# Design review: a minibinder for a TetR family regulator

A histidine, able both to pack against nonpolar side chains and to form hydrogen bonds, sat at the heart of this mostly helical site. The target was a TetR family transcriptional regulator from Rhodobacterales.

Target sequence: MGSQAAYEVLNQDQHAPACHQAEEKRHVPQQARKRTKHEISRDKSISLIKDATTDLFIERGYHNCHIEAIARALGMTKGAVYHYFASKDEIILSLLQDIDTRIFEALDRVEGNSTPTATQRLLAFLHAQAAYAVQNPKAFTMLVLCSFSFAGDDSPVAECVRAIFERQETIIGEILAEGVASAEFARDIVPATLARSIVGAYAGNVVAWQRSGFDPAVGRALVAELRAMILARIRPT

Starting binder: SEEEYRAEMRELKRLAREFKARLEKKGGTKLTVDELLQAFRILDFALFLNPDNEELARFTAYMISGDVERAIELAQFVIDLPD

The 83-residue binder leaned mainly on its helix 2, which ran past the target's His127, with support from helices 1 and 3. Below, residues numbered above 100 belong to the target and all others to the binder. All structures and outcomes were computed, and none was confirmed by experiment. Each round mutated the current lead, initially the starting binder.

## Round 1: D44S+I64F+S65N

Asp44, in helix 2, hydrogen-bonded to His127 and formed a salt bridge with Arg227. In helix 3, Ile64 rested against Val110, Pro116 and Ala124, while Ser65 only grazed the target.

The modelled interface deteriorated. Ser44 kept the hydrogen bond but lost the bridge, and the binder's Arg41 now lay near Arg227. Phe64 traded Val110 for Arg121, and Asn65 stayed peripheral. Uncompensated positive charge was one plausible cause.

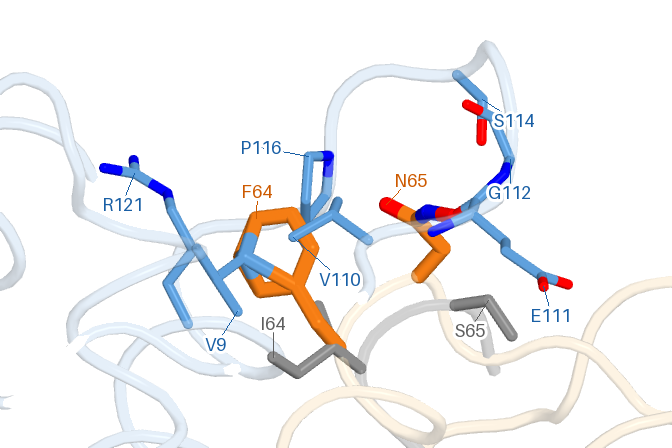
I64F+S65N near target Val110, Pro116 and Arg121, with old side chains gray, new ones orange and target residues blue. Each close-up shows one of several predicted models, with close polar atoms joined by dashes; some don't hold up in repeat predictions, and the text doesn't count them.

## Round 2: E8L+L37N+F48N

Glu8, in helix 1, paired with Arg220. Along helix 2, Leu37 touched Leu123, Arg227 and Leu231, and Phe48 occupied a pocket formed by Val134, Trp209, Pro216, Gly219, Arg220 and Val223.

Together the mutations were predicted to weaken binding severely, and the binder could not be placed reliably. A small amide probably suited the largely nonpolar pocket poorly, though the other mutations may have contributed.

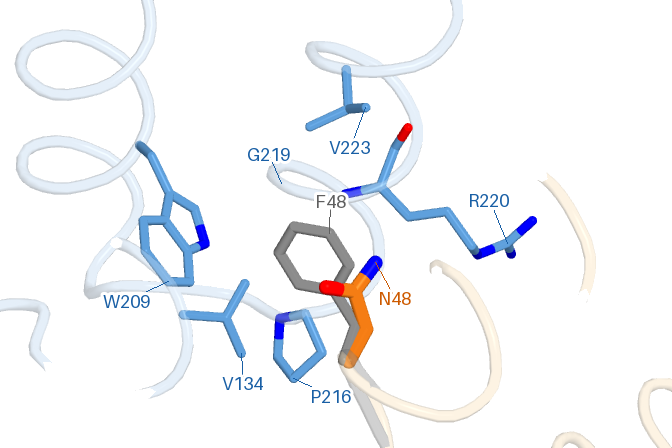
F48N, overlaid on the earlier pose, among target Val134, Trp209 and Val223.

## Round 3: E8L+K30N+D44T

Glu8 and Asp44 held the salt bridges to Arg220 and Arg227, and the loop residue Lys30 hydrogen-bonded to Ser114.

The modelled interaction got weaker. Leu8 and Asn30 found no lasting partners, while Thr44 kept the His127 bond and touched Val223. Removing acids opposite both arginines was the likely cost.

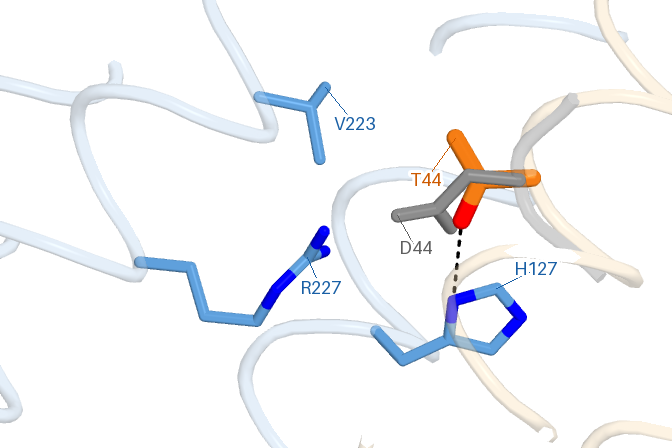
D44T beside target His127, Val223 and Arg227.

## Round 4: F45L+F48M

In helix 2, Phe45 lay against Arg220, next to Phe48 in the Trp209 pocket.

Predicted binding fell sharply, with no dependable bound arrangement. Both replacements were hydrophobic, which suggested that shape mattered too, perhaps especially the flat ring at position 48.

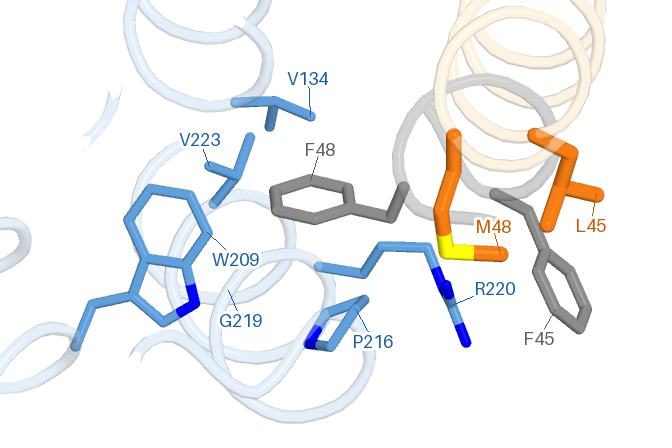
F45L+F48M with target Trp209, Arg220 and Val223.

## Round 5: E4R+A57D

Glu4, in helix 1, had no stable target contact, and Ala57, in helix 3, only brushed Gln135.

The modelled interface improved, making this the current lead. Arg4 formed a salt bridge with Asp215, while Asp57 still just grazed Gln135. Lys30 lost its bond to Ser114, and Thr60 its contact with Ala128. The new charge pair was the likeliest explanation, although neither mutation was tried alone.

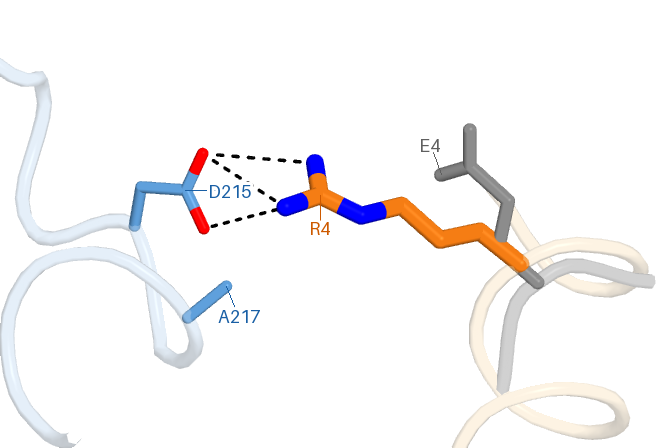
E4R near target Asp215 and Ala217.

## Round 6: L36Q+L37N+F48Y

Leu36, in helix 2, contacted Gln120 and Leu123. Leu37 met Leu123, Arg227 and Leu231, and Phe48 filled its pocket.

This combination was predicted to weaken binding. Tyr48 preserved the pocket contacts and added a hydrogen bond to the Gly219 backbone. Gln36 lost Gln120, Asn37 lost Leu123 but hydrogen-bonded to Arg227, and Pro51 left Val134. The added bonds apparently did not repay the lost packing.

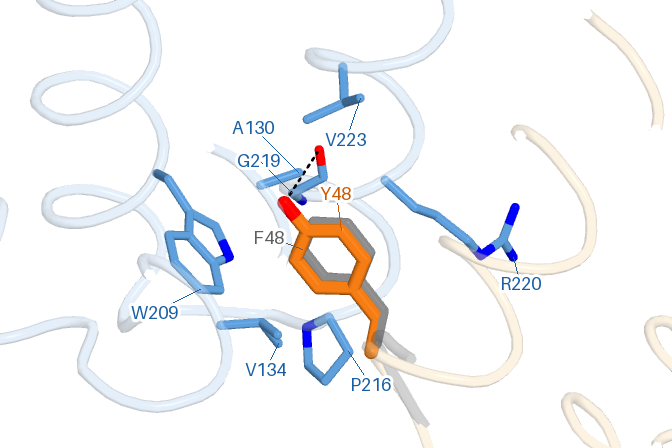
F48Y among target Trp209, Gly219 and Val223.

## Round 7: R41Q+L47S

In helix 2, Arg41 skimmed Arg227, and Leu47 sat against Ala131, Val134 and Gln135.

The modelled interaction was essentially unchanged, and the current lead stayed. Gln41 and Ser47 made only faint contacts, while Thr60 gained Ala124. Leu47's packing seemed dispensable, unless removing the positive charge near Arg227 offset its loss.

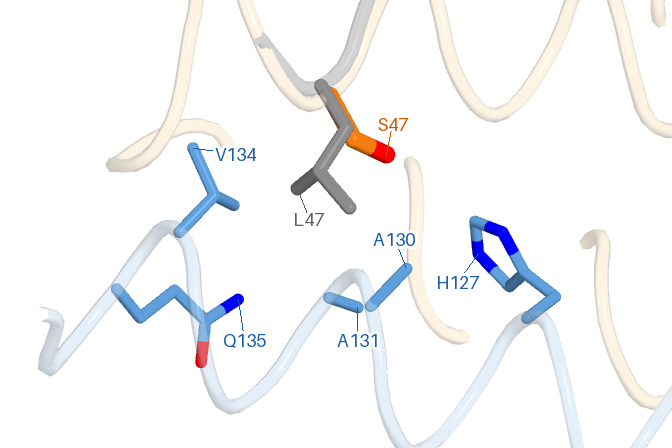
L47S facing target Ala131, Val134 and Gln135.

## Round 8: F48D

This single mutation replaced the ring lodged among Val134, Trp209, Val223 and their neighbours.

The modelled interface deteriorated drastically, and no reliable placement emerged. Even with Arg220 nearby, the pocket appeared to reject aspartate, which offers little nonpolar surface and is costly to bury.

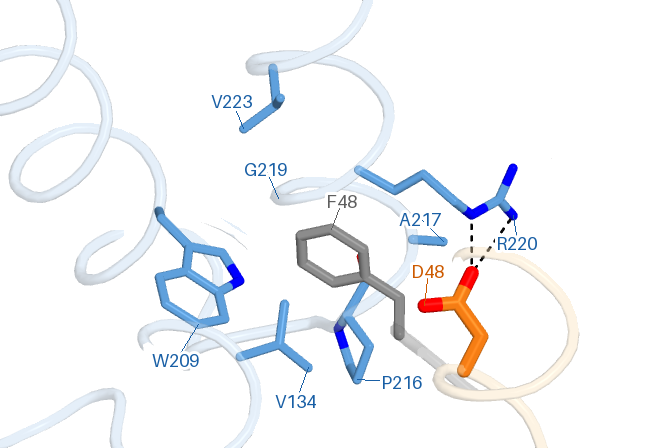
F48D among target Val134, Trp209 and Arg220.

## Round 9: F40Y

Phe40, midway along helix 2, nestled against Leu123, Ala124 and His127.

The added hydroxyl was predicted to strengthen binding, and F40Y joined the current lead. Tyr40 kept the same partners. Elsewhere, Thr60 regained Ala128, Ile64 reached Arg121, and Leu47 lost Gln135. No hydrogen bond from the hydroxyl appeared, so the contacts did not clearly explain the gain.

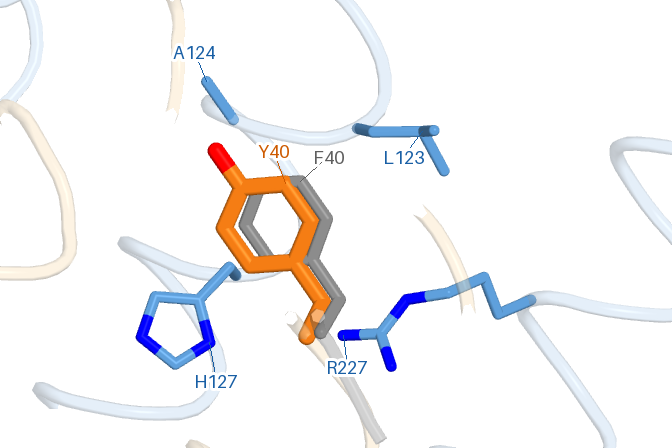
F40Y against target Leu123, Ala124 and His127.

## Round 10: L23Y+D57K+I64F

Leu23, in helix 1, had no steady partner on the target. Asp57 now hydrogen-bonded to Gln135, and Ile64 touched Val110, Pro116, Arg121 and Ala124.

The modelled interaction became much weaker. Tyr23 remained unengaged, and Lys57 kept the Gln135 bond but approached Arg102. Phe64 exchanged Arg121 for Glu111, while Leu36 lost Gln120 and Leu123. Charge repulsion, extra bulk or both may have unsettled the fit.

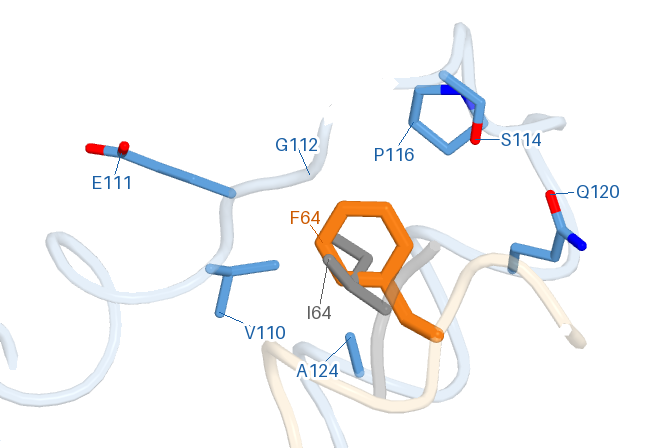
I64F near target Val110, Glu111, Pro116 and Ala124.

## Round 11: L37R+F45L

Leu37 lay against Leu123, Arg227 and Leu231, and Phe45 against Arg220.

A large deterioration of the modelled interface followed. The binder adopted a different pose, with Arg37 on Leu231 and Ala232, close to the like-charged Arg235, and Leu45 disengaged. Losing the hold on Arg220 while adding positive charge may have driven the shift.

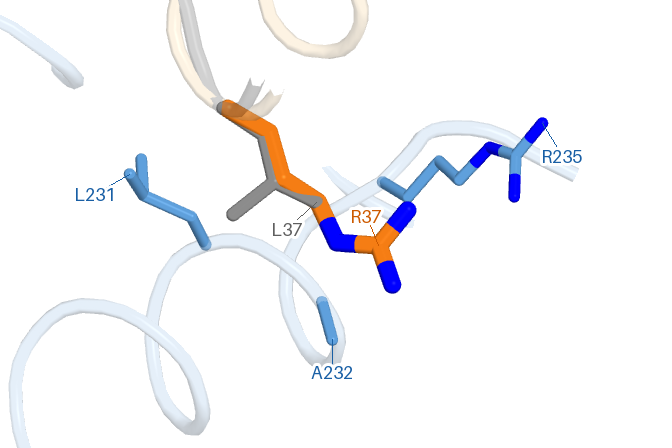
L37R near target Leu231, Ala232 and Arg235, with the old binder overlaid on the new pose.

## Round 12: D44W

Asp44 linked His127 and Arg227 through its carboxylate.

Tryptophan was predicted to weaken binding greatly, leaving no trustworthy model of the complex. It removed the charge and probably crowded a space where the smaller serine and threonine had still bonded to His127.

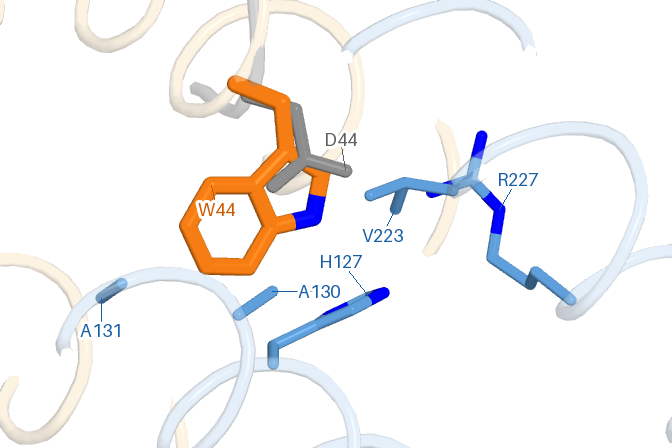
D44W beside target His127, Val223 and Arg227.

## Round 13: L36M+I64Y

Leu36 covered Gln120 and Leu123, while Ile64 sat among Val110, Pro116, Arg121 and Ala124.

The modelled interaction got far weaker, and the binder's position became uncertain. As in rounds 1 and 10, an aromatic ring at position 64 may have been too bulky, but other mutations accompanied it each time.

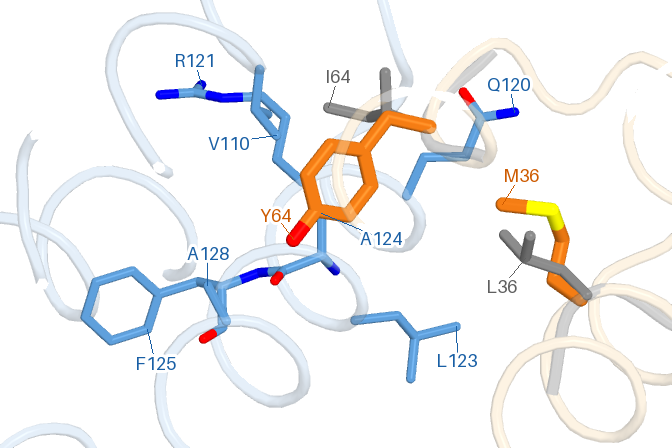
L36M+I64Y, overlaid on the earlier pose, near target Gln120, Leu123 and Ala124.

## Round 14: L37R+L47V+I64E

Leu37 contacted Leu123, Arg227 and Leu231, Leu47 touched Ala131, and Ile64 occupied the patch around Pro116.

Predicted binding held about level, so the current lead was retained. Arg37 lay on Ala228 and Leu231, Val47 kept Ala131, and Glu64 kept Pro116 and Ala124. Tyr40 gained Arg227, while Pro51 lost its backbone bond to Gln135 and Thr60 left Ala128. Tolerance of Arg37 here cast more suspicion on F45L in round 11.

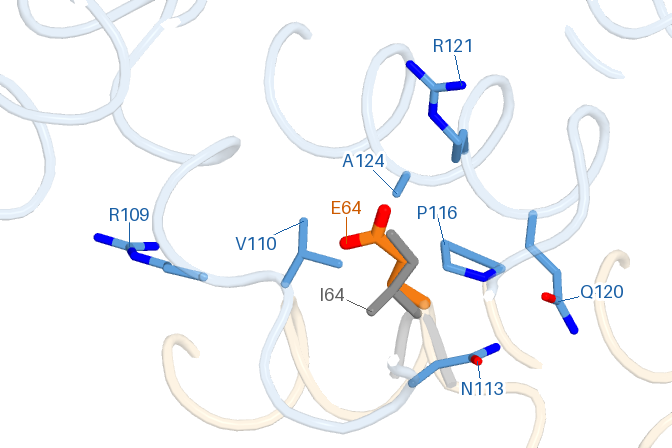
I64E near target Pro116, Arg121 and Ala124.

## Round 15: L37A+F45D+D52H

Leu37 rested on Leu123, Arg227 and Leu231, and Phe45 on Arg220. The loop residue Asp52 had no consistent target contact.

The modelled interface improved greatly, and all three mutations entered the current lead. Asp45 stayed against Arg220 and added a salt bridge to it. Ala37 only grazed the former leucine's partners, and His52 remained unengaged. Tyr40, Pro51 and Thr60 changed contacts as in round 14. The new bridge was the most plausible source of the gain, though it was not isolated.

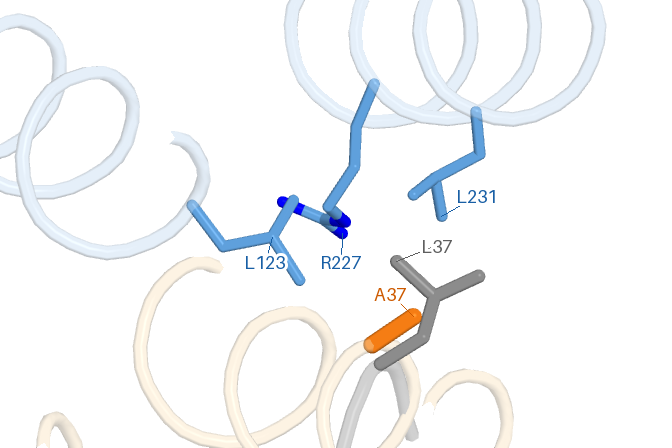
L37A opposite target Leu123, Arg227 and Leu231.

## Round 16: L47P

Leu47 touched Ala131 from late in helix 2, directly before Phe48.

With proline, the modelled interaction became much weaker. Pro47 scarcely reached Val134. Leu43 lost His127, Phe48 lost Val223 and Ala61 lost Arg109, although Val33 gained Leu231. Since serine and valine had been tolerated, proline probably acted by distorting the helix.

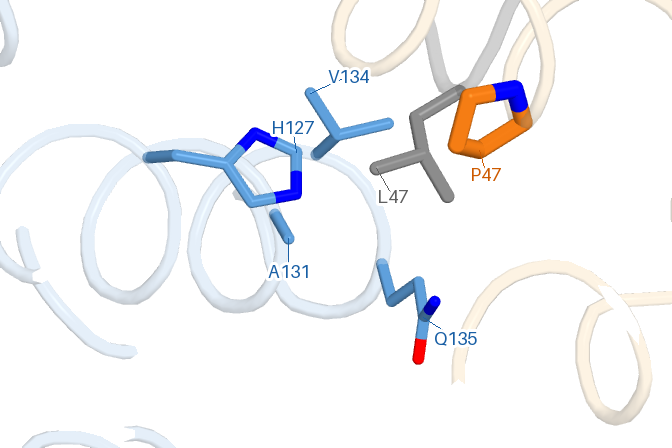
L47P near target His127, Ala131 and Val134.

## The resulting design

The best design came from round 15 and carried E4R+L37A+F40Y+F45D+D52H+A57D. It was predicted to bind far more strongly than the starting binder, through a confidently modelled interface.

Final sequence: SEERYRAEMRELKRLAREFKARLEKKGGTKLTVDELAQAYRILDDALFLNPHNEELDRFTAYMISGDVERAIELAQFVIDLPD

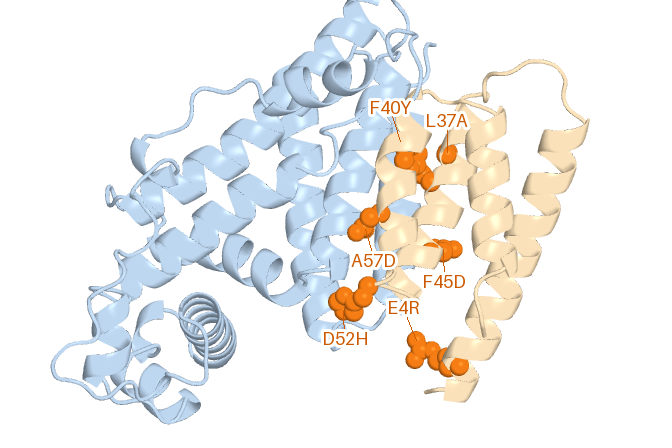
The whole final complex, with the target pale blue, the binder pale orange and side chains that differ from the start as orange spheres.

## What this target wants

The predictions favored a helix carrying aromatic rings on either side of a small acid: Tyr40 against Leu123, Ala124 and His127, Asp44 between His127 and Arg227, and Phe48 in the Trp209 pocket. Single mutations supported each choice. Leu36 and Leu43 added nonpolar packing, and Thr60 hydrogen-bonded to His127.

Around that core they favored complementary charges, with Glu8 and Asp45 facing Arg220 and Arg4 facing Asp215, although this evidence came from combined mutations. Positions 37 and 47 accepted smaller side chains, and position 64 accepted isoleucine or glutamate.

The clearest things to avoid were aspartate at position 48, tryptophan at 44 and proline at 47. Less certainly, the predictions also disfavored other non-aromatic residues at 48, loss of the acid at 44, leucine at 45 and aromatic bulk at 64.